Nanobody design against a bacterial DUF1653 domain-containing protein

Target sequence: MSDLITPGKYMHYKGNVYEVLGTAKHSETEEDLVLYFPAKTPGQLWVRPLAMFLEYIELNGEKTQRFKKIQ

Starting nanobody, numbered sequentially along the chain: QVQLVESGGGLVQAGGSLRLACIASGRTSSIKAMAWFRQAPGKEREFVAAITWRSGRTYYGESVKGRFTISRDNAKNTVYLQMNRLKPEDTAVYFCAADIDREYGNLEPSGFDFWGQGTQVTVSS

Backbone model:
Amino acid sequence: MSDLITPGKYMHYKGNVYEVLGTAKHSETEEDLVLYFPAKTPGQLWVRPLAMFLEYIELNGEKTQRFKKIQ
Amino acid sequence: QVQLVESGGGLVQAGGSLRLACIASGRTSSIKAMAWFRQAPGKEREFVAAITWRSGRTYYGESVKGRFTISRDNAKNTVYLQMNRLKPEDTAVYFCAADIDREYGNLEPSGFDFWGQGTQVTVSS
């Protein structure tokens, strides 16, 4: 699970760049969570389930990755 | 996959009020937030207000804070913009927008996936 993602820069499908710090486990559910923040506005740490972070989204009939690693 | 239709625009005297509505249809379950933007001739689109779909948290542009109120009716998939104490500077085309995958802090037009056609608001002196 946590081996599916590496720290570094990721691009959201809307074009914004995020820094991924790594993963953590939710203490109650043991779900893997990705820790990340917007490159433009560091100071607000976000978490999102690992599966959702890696998910494909359908836009206008085309599948695209929610986040793509770029660095 | 999400269609947005605005209504409620028109001509109003300065100091007056208008209420805009935006009805969402299609895959509305994917919506995470909705917003209003506006664009005056020769200017870039300006953020007006946003509301998160689940929590109801609201955000406002500085030029409208205290005068405009965004709200939603979950049962009707509708977002409203109550505009009070209107000024000539509020004259613009007002656009509804929907966000299907939230980027916290992203209130730029690029943060929204679907857009309505816009409704004209004209404020006369």

All structures and binding effects here are computed, and only experiments could confirm them.

1. Q: What happens when the binder's CDR3 residue Tyr104 changes to Phe? A: The swap is predicted to be neutral, so the starting design remains the reference, the best design so far. Tyr104 packs against the target's Trp46, and Phe keeps that contact while also reaching Pro38 and Gln44. The hydroxyl appears dispensable.

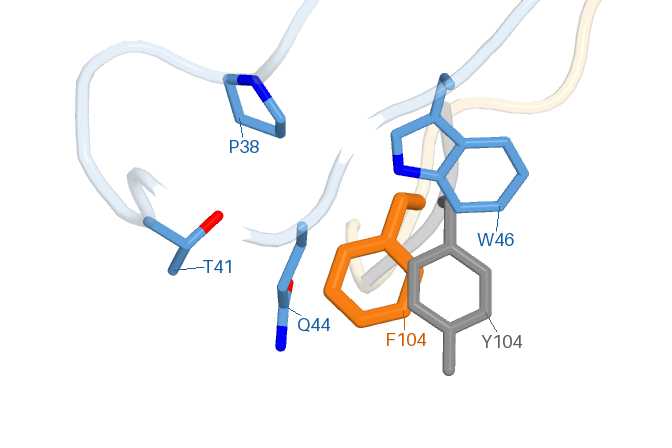
Tyr104 to Phe near the target's Pro38, Gln44 and Trp46, with the old side chain gray, the new one orange and target residues blue. In every panel, a dashed line is a polar contact in that particular model; some don't hold up in repeat predictions, and the text doesn't count them.

2. Q: What if Asp101 to Glu, also in CDR3, accompanies Tyr104 to Phe? A: The pair is predicted to be deleterious, and the mutant has no reliable placement. Asp101 forms salt bridges with the target's Arg48 and Arg66, hydrogen bonds to His12, packs on Tyr13 and Arg66, and makes a backbone hydrogen bond to Lys14. Since Phe104 alone is tolerated, the longer Glu is the likely cause.

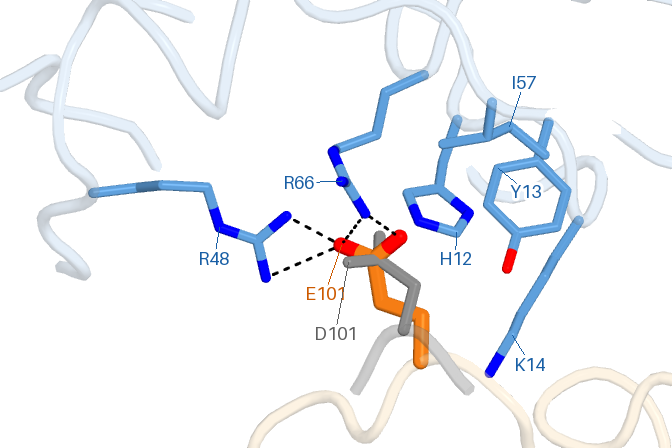
Asp101 to Glu among the target's His12, Arg48 and Arg66.

3. Q: How does the binder fare with Asp101 to Gln? A: This swap is predicted to be deleterious, leaving the binding arrangement uncertain. Gln can hydrogen bond, but it is longer than Asp and lacks the charge needed for salt bridges to the target's Arg48 and Arg66.

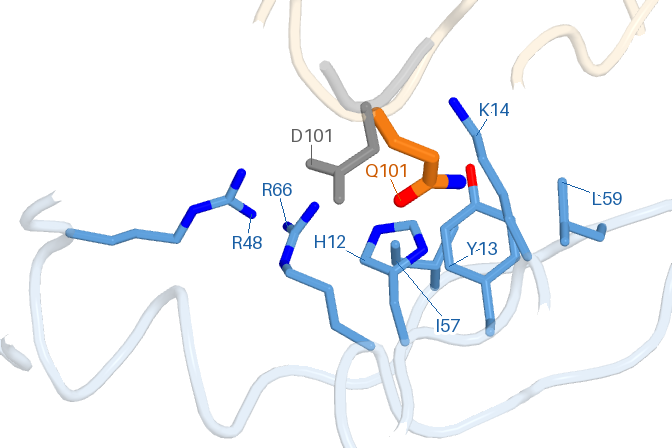
Asp101 to Gln, laid onto the reference's pose, with the target's His12, Arg48 and Arg66.

4. Q: What does Glu103 to Ser do in CDR3? A: The effect is predicted to be neutral, and the swap is not kept. Glu103 hydrogen bonds to the target's His12, Asn16 and Tyr18, and packs on these and Lys14. Ser retains only the His12 packing and the Asn16 bond, while the binder's Tyr104 gains a backbone hydrogen bond to Tyr18. The acidic group seems to offer little net benefit.

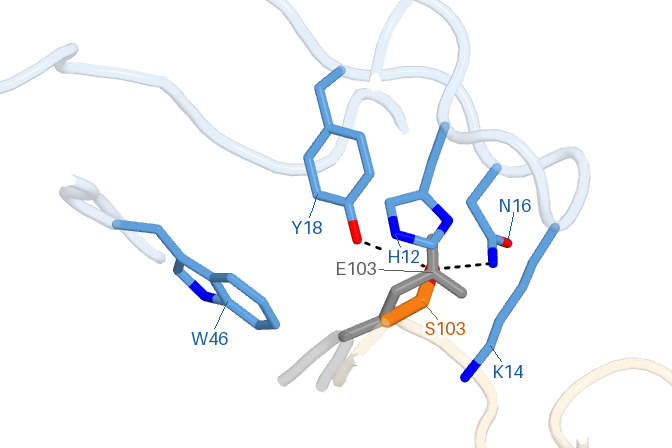
Glu103 to Ser beside the target's His12, Asn16 and Tyr18.

5. Q: What about the binder's Asp101 to His? A: His is predicted to be deleterious, and no dependable complex emerges. Its bulkier ring carries no negative charge, so it probably cannot replace the carboxylate that engages the target's Arg48 and Arg66.

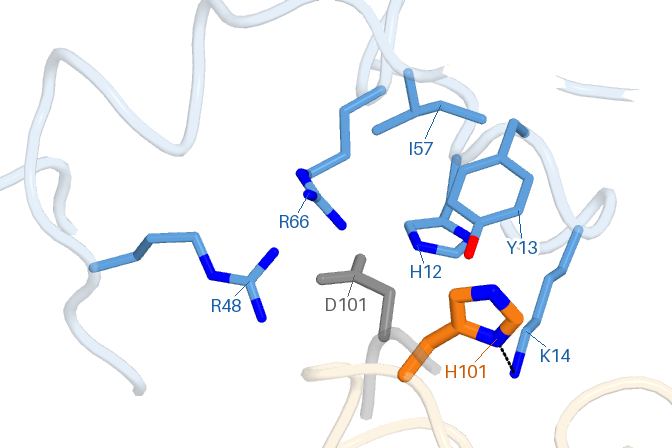
Asp101 to His near the target's His12, Arg48 and Arg66.

6. Q: What follows from Phe114 to Trp, late in CDR3? A: The mutant is predicted to be neutral, so Phe stays. Either ring only grazes the target's Asn60. The binder's Glu103 gains a salt bridge to the target's Lys14 and a backbone hydrogen bond to Tyr36, without an overall advantage.

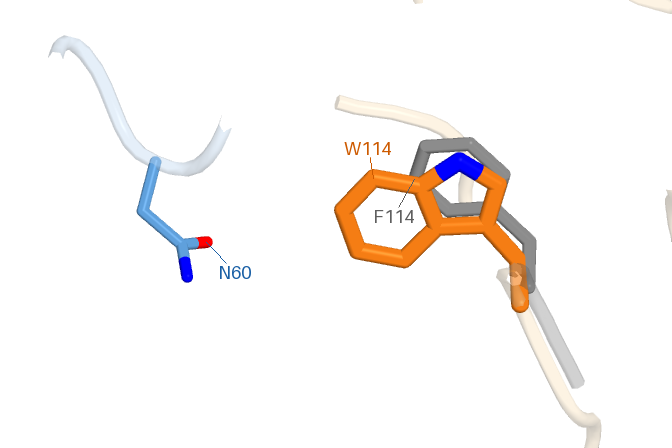
Phe114 to Trp near the target's Asn60.

7. Q: How do the CDR3 swaps Ile100 to Val and Tyr104 to Leu act together? A: They are predicted to be deleterious, with no trustworthy placement. Ile100 only brushes the target's Tyr13 and Leu59, whereas Tyr104 rests against Trp46. Losing the aromatic ring may matter, but neither swap is tested alone.

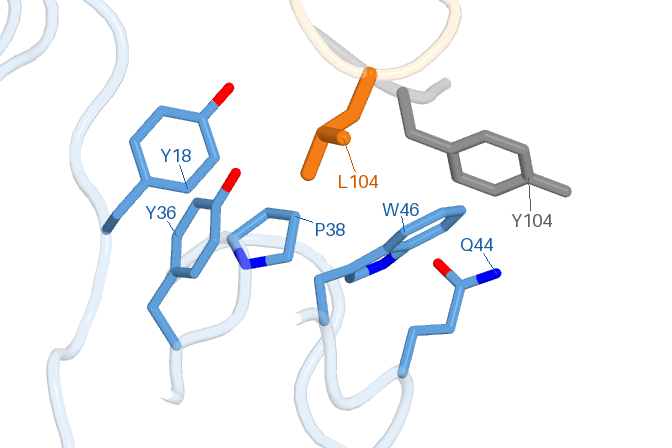
Tyr104 to Leu beside the target's Tyr18, Pro38 and Trp46.

8. Q: What is the effect of the binder's Glu103 to Pro? A: It is predicted to be strongly beneficial, and this mutant becomes the reference. Pro gives up Glu's side-chain hydrogen bonds, packs on the target's His12, Tyr18, Tyr36, Arg48 and Phe67, and forms a backbone hydrogen bond to Tyr36. The binder's Asp113 also gains packing on the target's Lys14. A compact nonpolar ring plausibly suits this largely aromatic patch, and may steady the loop.

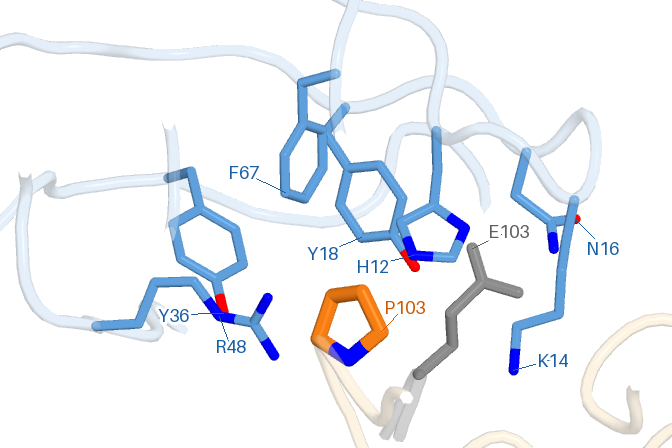
Glu103 to Pro among the target's His12, Tyr18, Tyr36 and Phe67.

9. Q: With Pro103 in the binder, what do Ile100 to Thr and Asp101 to Glu do? A: The combination is predicted to be strongly deleterious, and the complex cannot be modelled with confidence. Thr puts a polar group where Ile lightly meets the target's Tyr13 and Leu59, while Glu lengthens the side chain bridging Arg48 and Arg66. This mutant cannot separate the two effects.

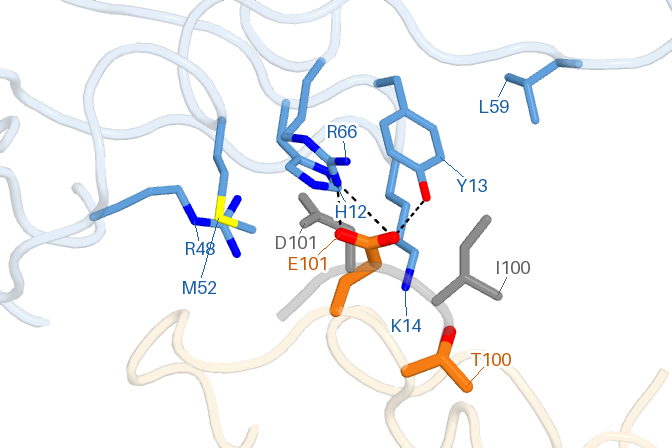
Ile100 to Thr and Asp101 to Glu with the target's Tyr13, Arg48, Leu59 and Arg66.

10. Q: And the binder's Asp101 to Glu alone? A: This too is predicted to be strongly deleterious, again without a reliable placement, so it could account for the previous result by itself. Charge is evidently not enough. The extra methylene probably moves the carboxylate out of register with the target's His12, Arg48 and Arg66.

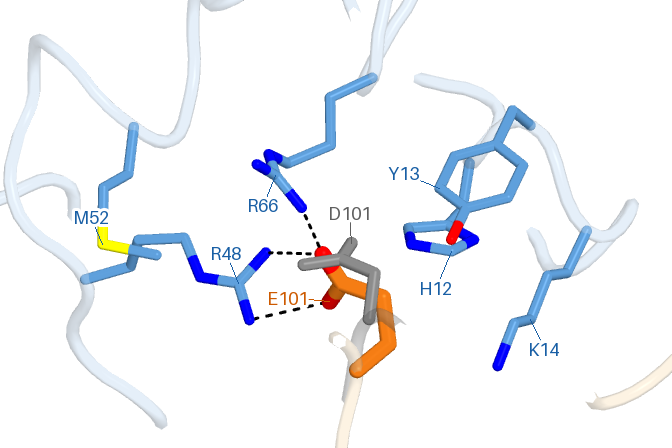
Asp101 to Glu beside the target's His12, Arg48 and Arg66.

11. Q: What comes of pairing Asp99 to Glu with Tyr104 to Trp in CDR3? A: The pair is predicted to be beneficial, and both swaps enter the reference. Glu99 preserves Asp's salt bridge to the target's Lys14. Tyr104 by now packs on the target's Tyr18, Pro38 and Trp46, and the larger Trp adds Thr41, although the binder's Asp101 loses its packing on His12. Either swap could contribute to the gain.

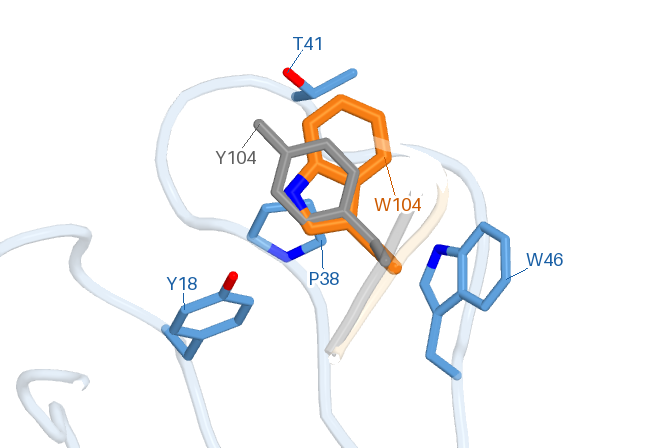
Tyr104 to Trp with the target's Tyr18, Pro38, Thr41 and Trp46.

12. Q: How does Gly105 to Pro affect CDR3? A: The swap is predicted to be beneficial and is carried forward. Gly hardly reaches the target's Trp46, whereas Pro packs against it. Proline rings often sit well on aromatic faces, and replacing a flexible Gly may also lower the cost of ordering the loop.

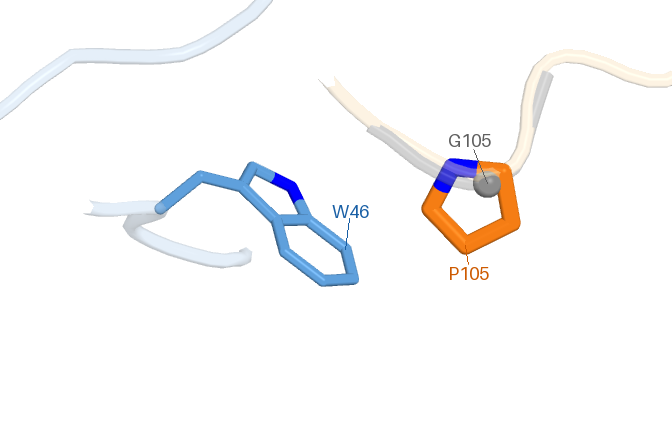
Gly105 to Pro beside the target's Trp46.

13. Q: What happens on changing the binder's Trp104 to Tyr? A: The reversal is predicted to be deleterious, so Trp stays. Tyr still packs on the target's Tyr18, Pro38 and Trp46 but loses Thr41. With Glu99 unchanged, this isolates a contribution from Trp104, probably through its broader ring.

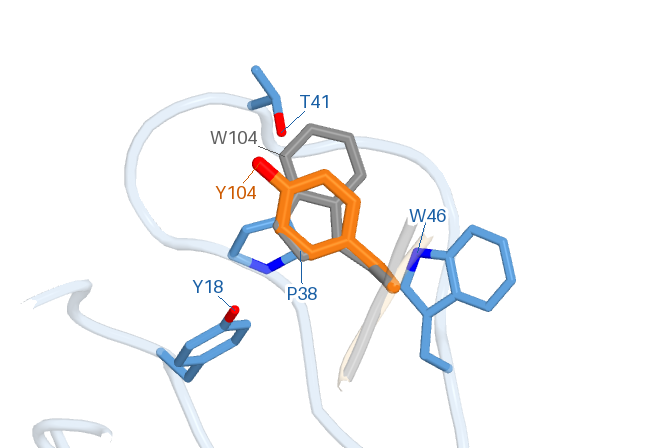
Trp104 to Tyr with the target's Tyr18, Pro38, Thr41 and Trp46.

14. Q: How does the binder respond to Pro103 to Asn? A: Asn is predicted to be strongly deleterious, and the mutant's position on the target is uncertain. In the reference, Pro packs on the target's His12, Tyr18, Tyr36 and Phe67. A polar amide on a freer backbone presumably fits less well, consistent with Glu and Ser also trailing Pro.

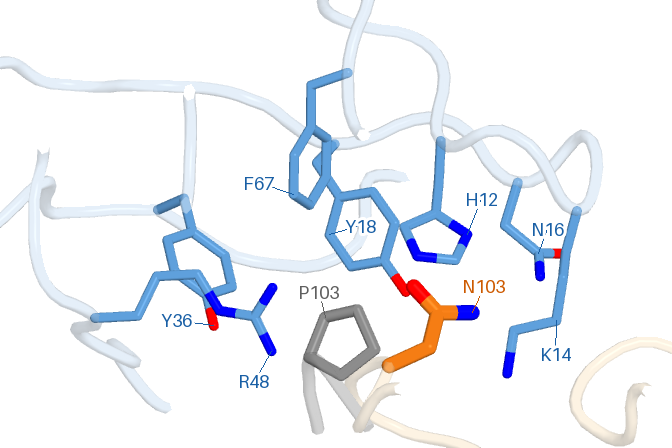
Pro103 to Asn, laid onto the reference's pose, with the target's His12, Tyr18, Tyr36 and Phe67.

15. Q: What does Gly111 to Asp do in CDR3? A: The change is predicted to be strongly deleterious. The backbone hydrogen bond to the target's Lys14 survives, and the binder's Asp101 regains packing on His12, but the binder's Ser110 loses its backbone and side-chain hydrogen bonds to the target's Asn16. Adding a side chain may distort a stretch of loop that relies on Gly.

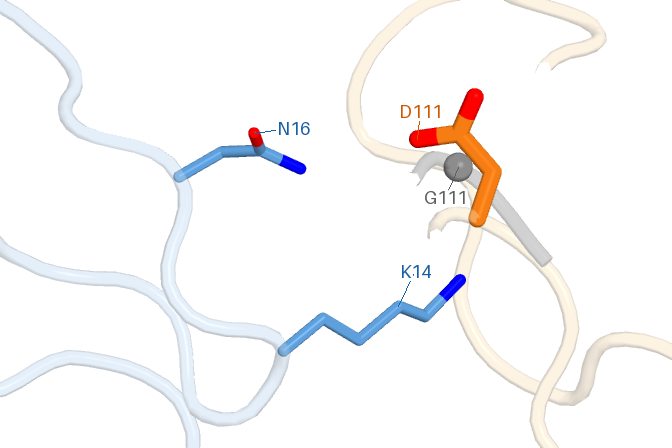
Gly111 to Asp near the target's Lys14 and Asn16.

16. Q: What about Asp101 to Met together with Asp113 to Trp, both in CDR3? A: The double swap is predicted to be strongly deleterious and yields no credible arrangement. Asp113 hydrogen bonds to the target's Tyr13, forms a salt bridge with Lys14 and packs on both. Neither replacement can pair with a positive charge. Earlier mutants implicate the loss of Asp101, so the effect of Trp113 remains unknown.

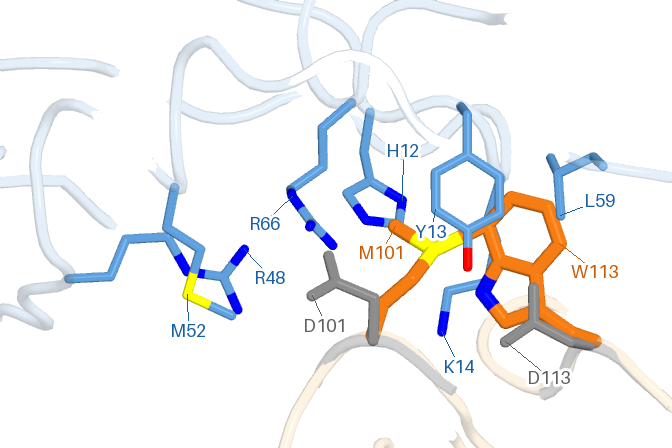
Asp101 to Met and Asp113 to Trp, laid onto the reference's pose, with the target's Tyr13, Lys14, Arg48 and Arg66.

17. Q: How do Ile100 to Leu and Ser110 to Ala combine in CDR3? A: Together they are predicted to be strongly deleterious. Leu trades Ile's faint contacts with the target's Tyr13 and Leu59 for packing on Ile57. Ala loses Ser's hydrogen bonds to Asn16 and just grazes Lys14. The binder's Asp113 loses its salt bridge and packing with Lys14, and its framework Gln1 exchanges a hydrogen bond to the target's Glu58 backbone for packing on Asn60. The lost polar contacts may explain the drop, but neither swap is isolated.

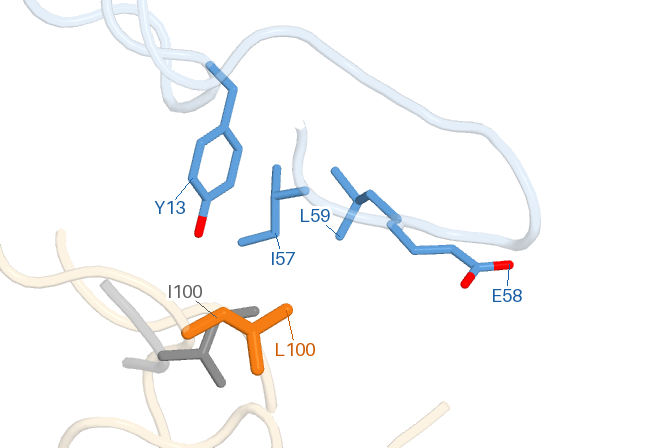
Ile100 to Leu near the target's Tyr13, Ile57 and Leu59.

The best design overall is mutant 12, carrying Asp99 to Glu, Glu103 to Pro, Tyr104 to Trp and Gly105 to Pro. It has a confidently modelled interface and is predicted to bind far better than the start.

Final sequence: QVQLVESGGGLVQAGGSLRLACIASGRTSSIKAMAWFRQAPGKEREFVAAITWRSGRTYYGESVKGRFTISRDNAKNTVYLQMNRLKPEDTAVYFCAAEIDRPWPNLEPSGFDFWGQGTQVTVSS

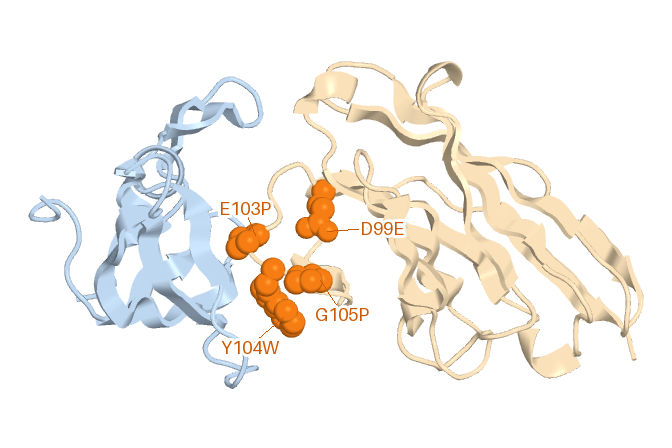
The final complex, with the target pale blue, the binder pale orange and side chains that differ from the start as orange spheres.

The predictions favor a CDR3 that meets this target's basic residues with acids and its aromatic residues with rings. Binder position 101 needs Asp, whose charge and short reach suit the target's Arg48, Arg66 and His12. Pro is favored at 103 against the target's His12, Tyr18, Tyr36 and Phe67, Trp at 104 across Tyr18, Pro38, Thr41 and Trp46, and Pro at 105 against Trp46.

The binder's Glu99 and Asp113 pair with the target's Lys14, while its Gly111 and Ser110 hydrogen bond to Lys14 and Asn16 respectively. Outside CDR3, the binder's Gln1 and Arg27 engage the target's Glu58, though their importance is untested.

The predictions argue against longer or uncharged residues at binder position 101, polar replacements for Pro103, shrinking Trp104 to Tyr, and Asp at 111. Changes that loosen the contacts with the target's Lys14 and Asn16 also look unfavorable, and extra bulk at binder position 114 brings no expected gain.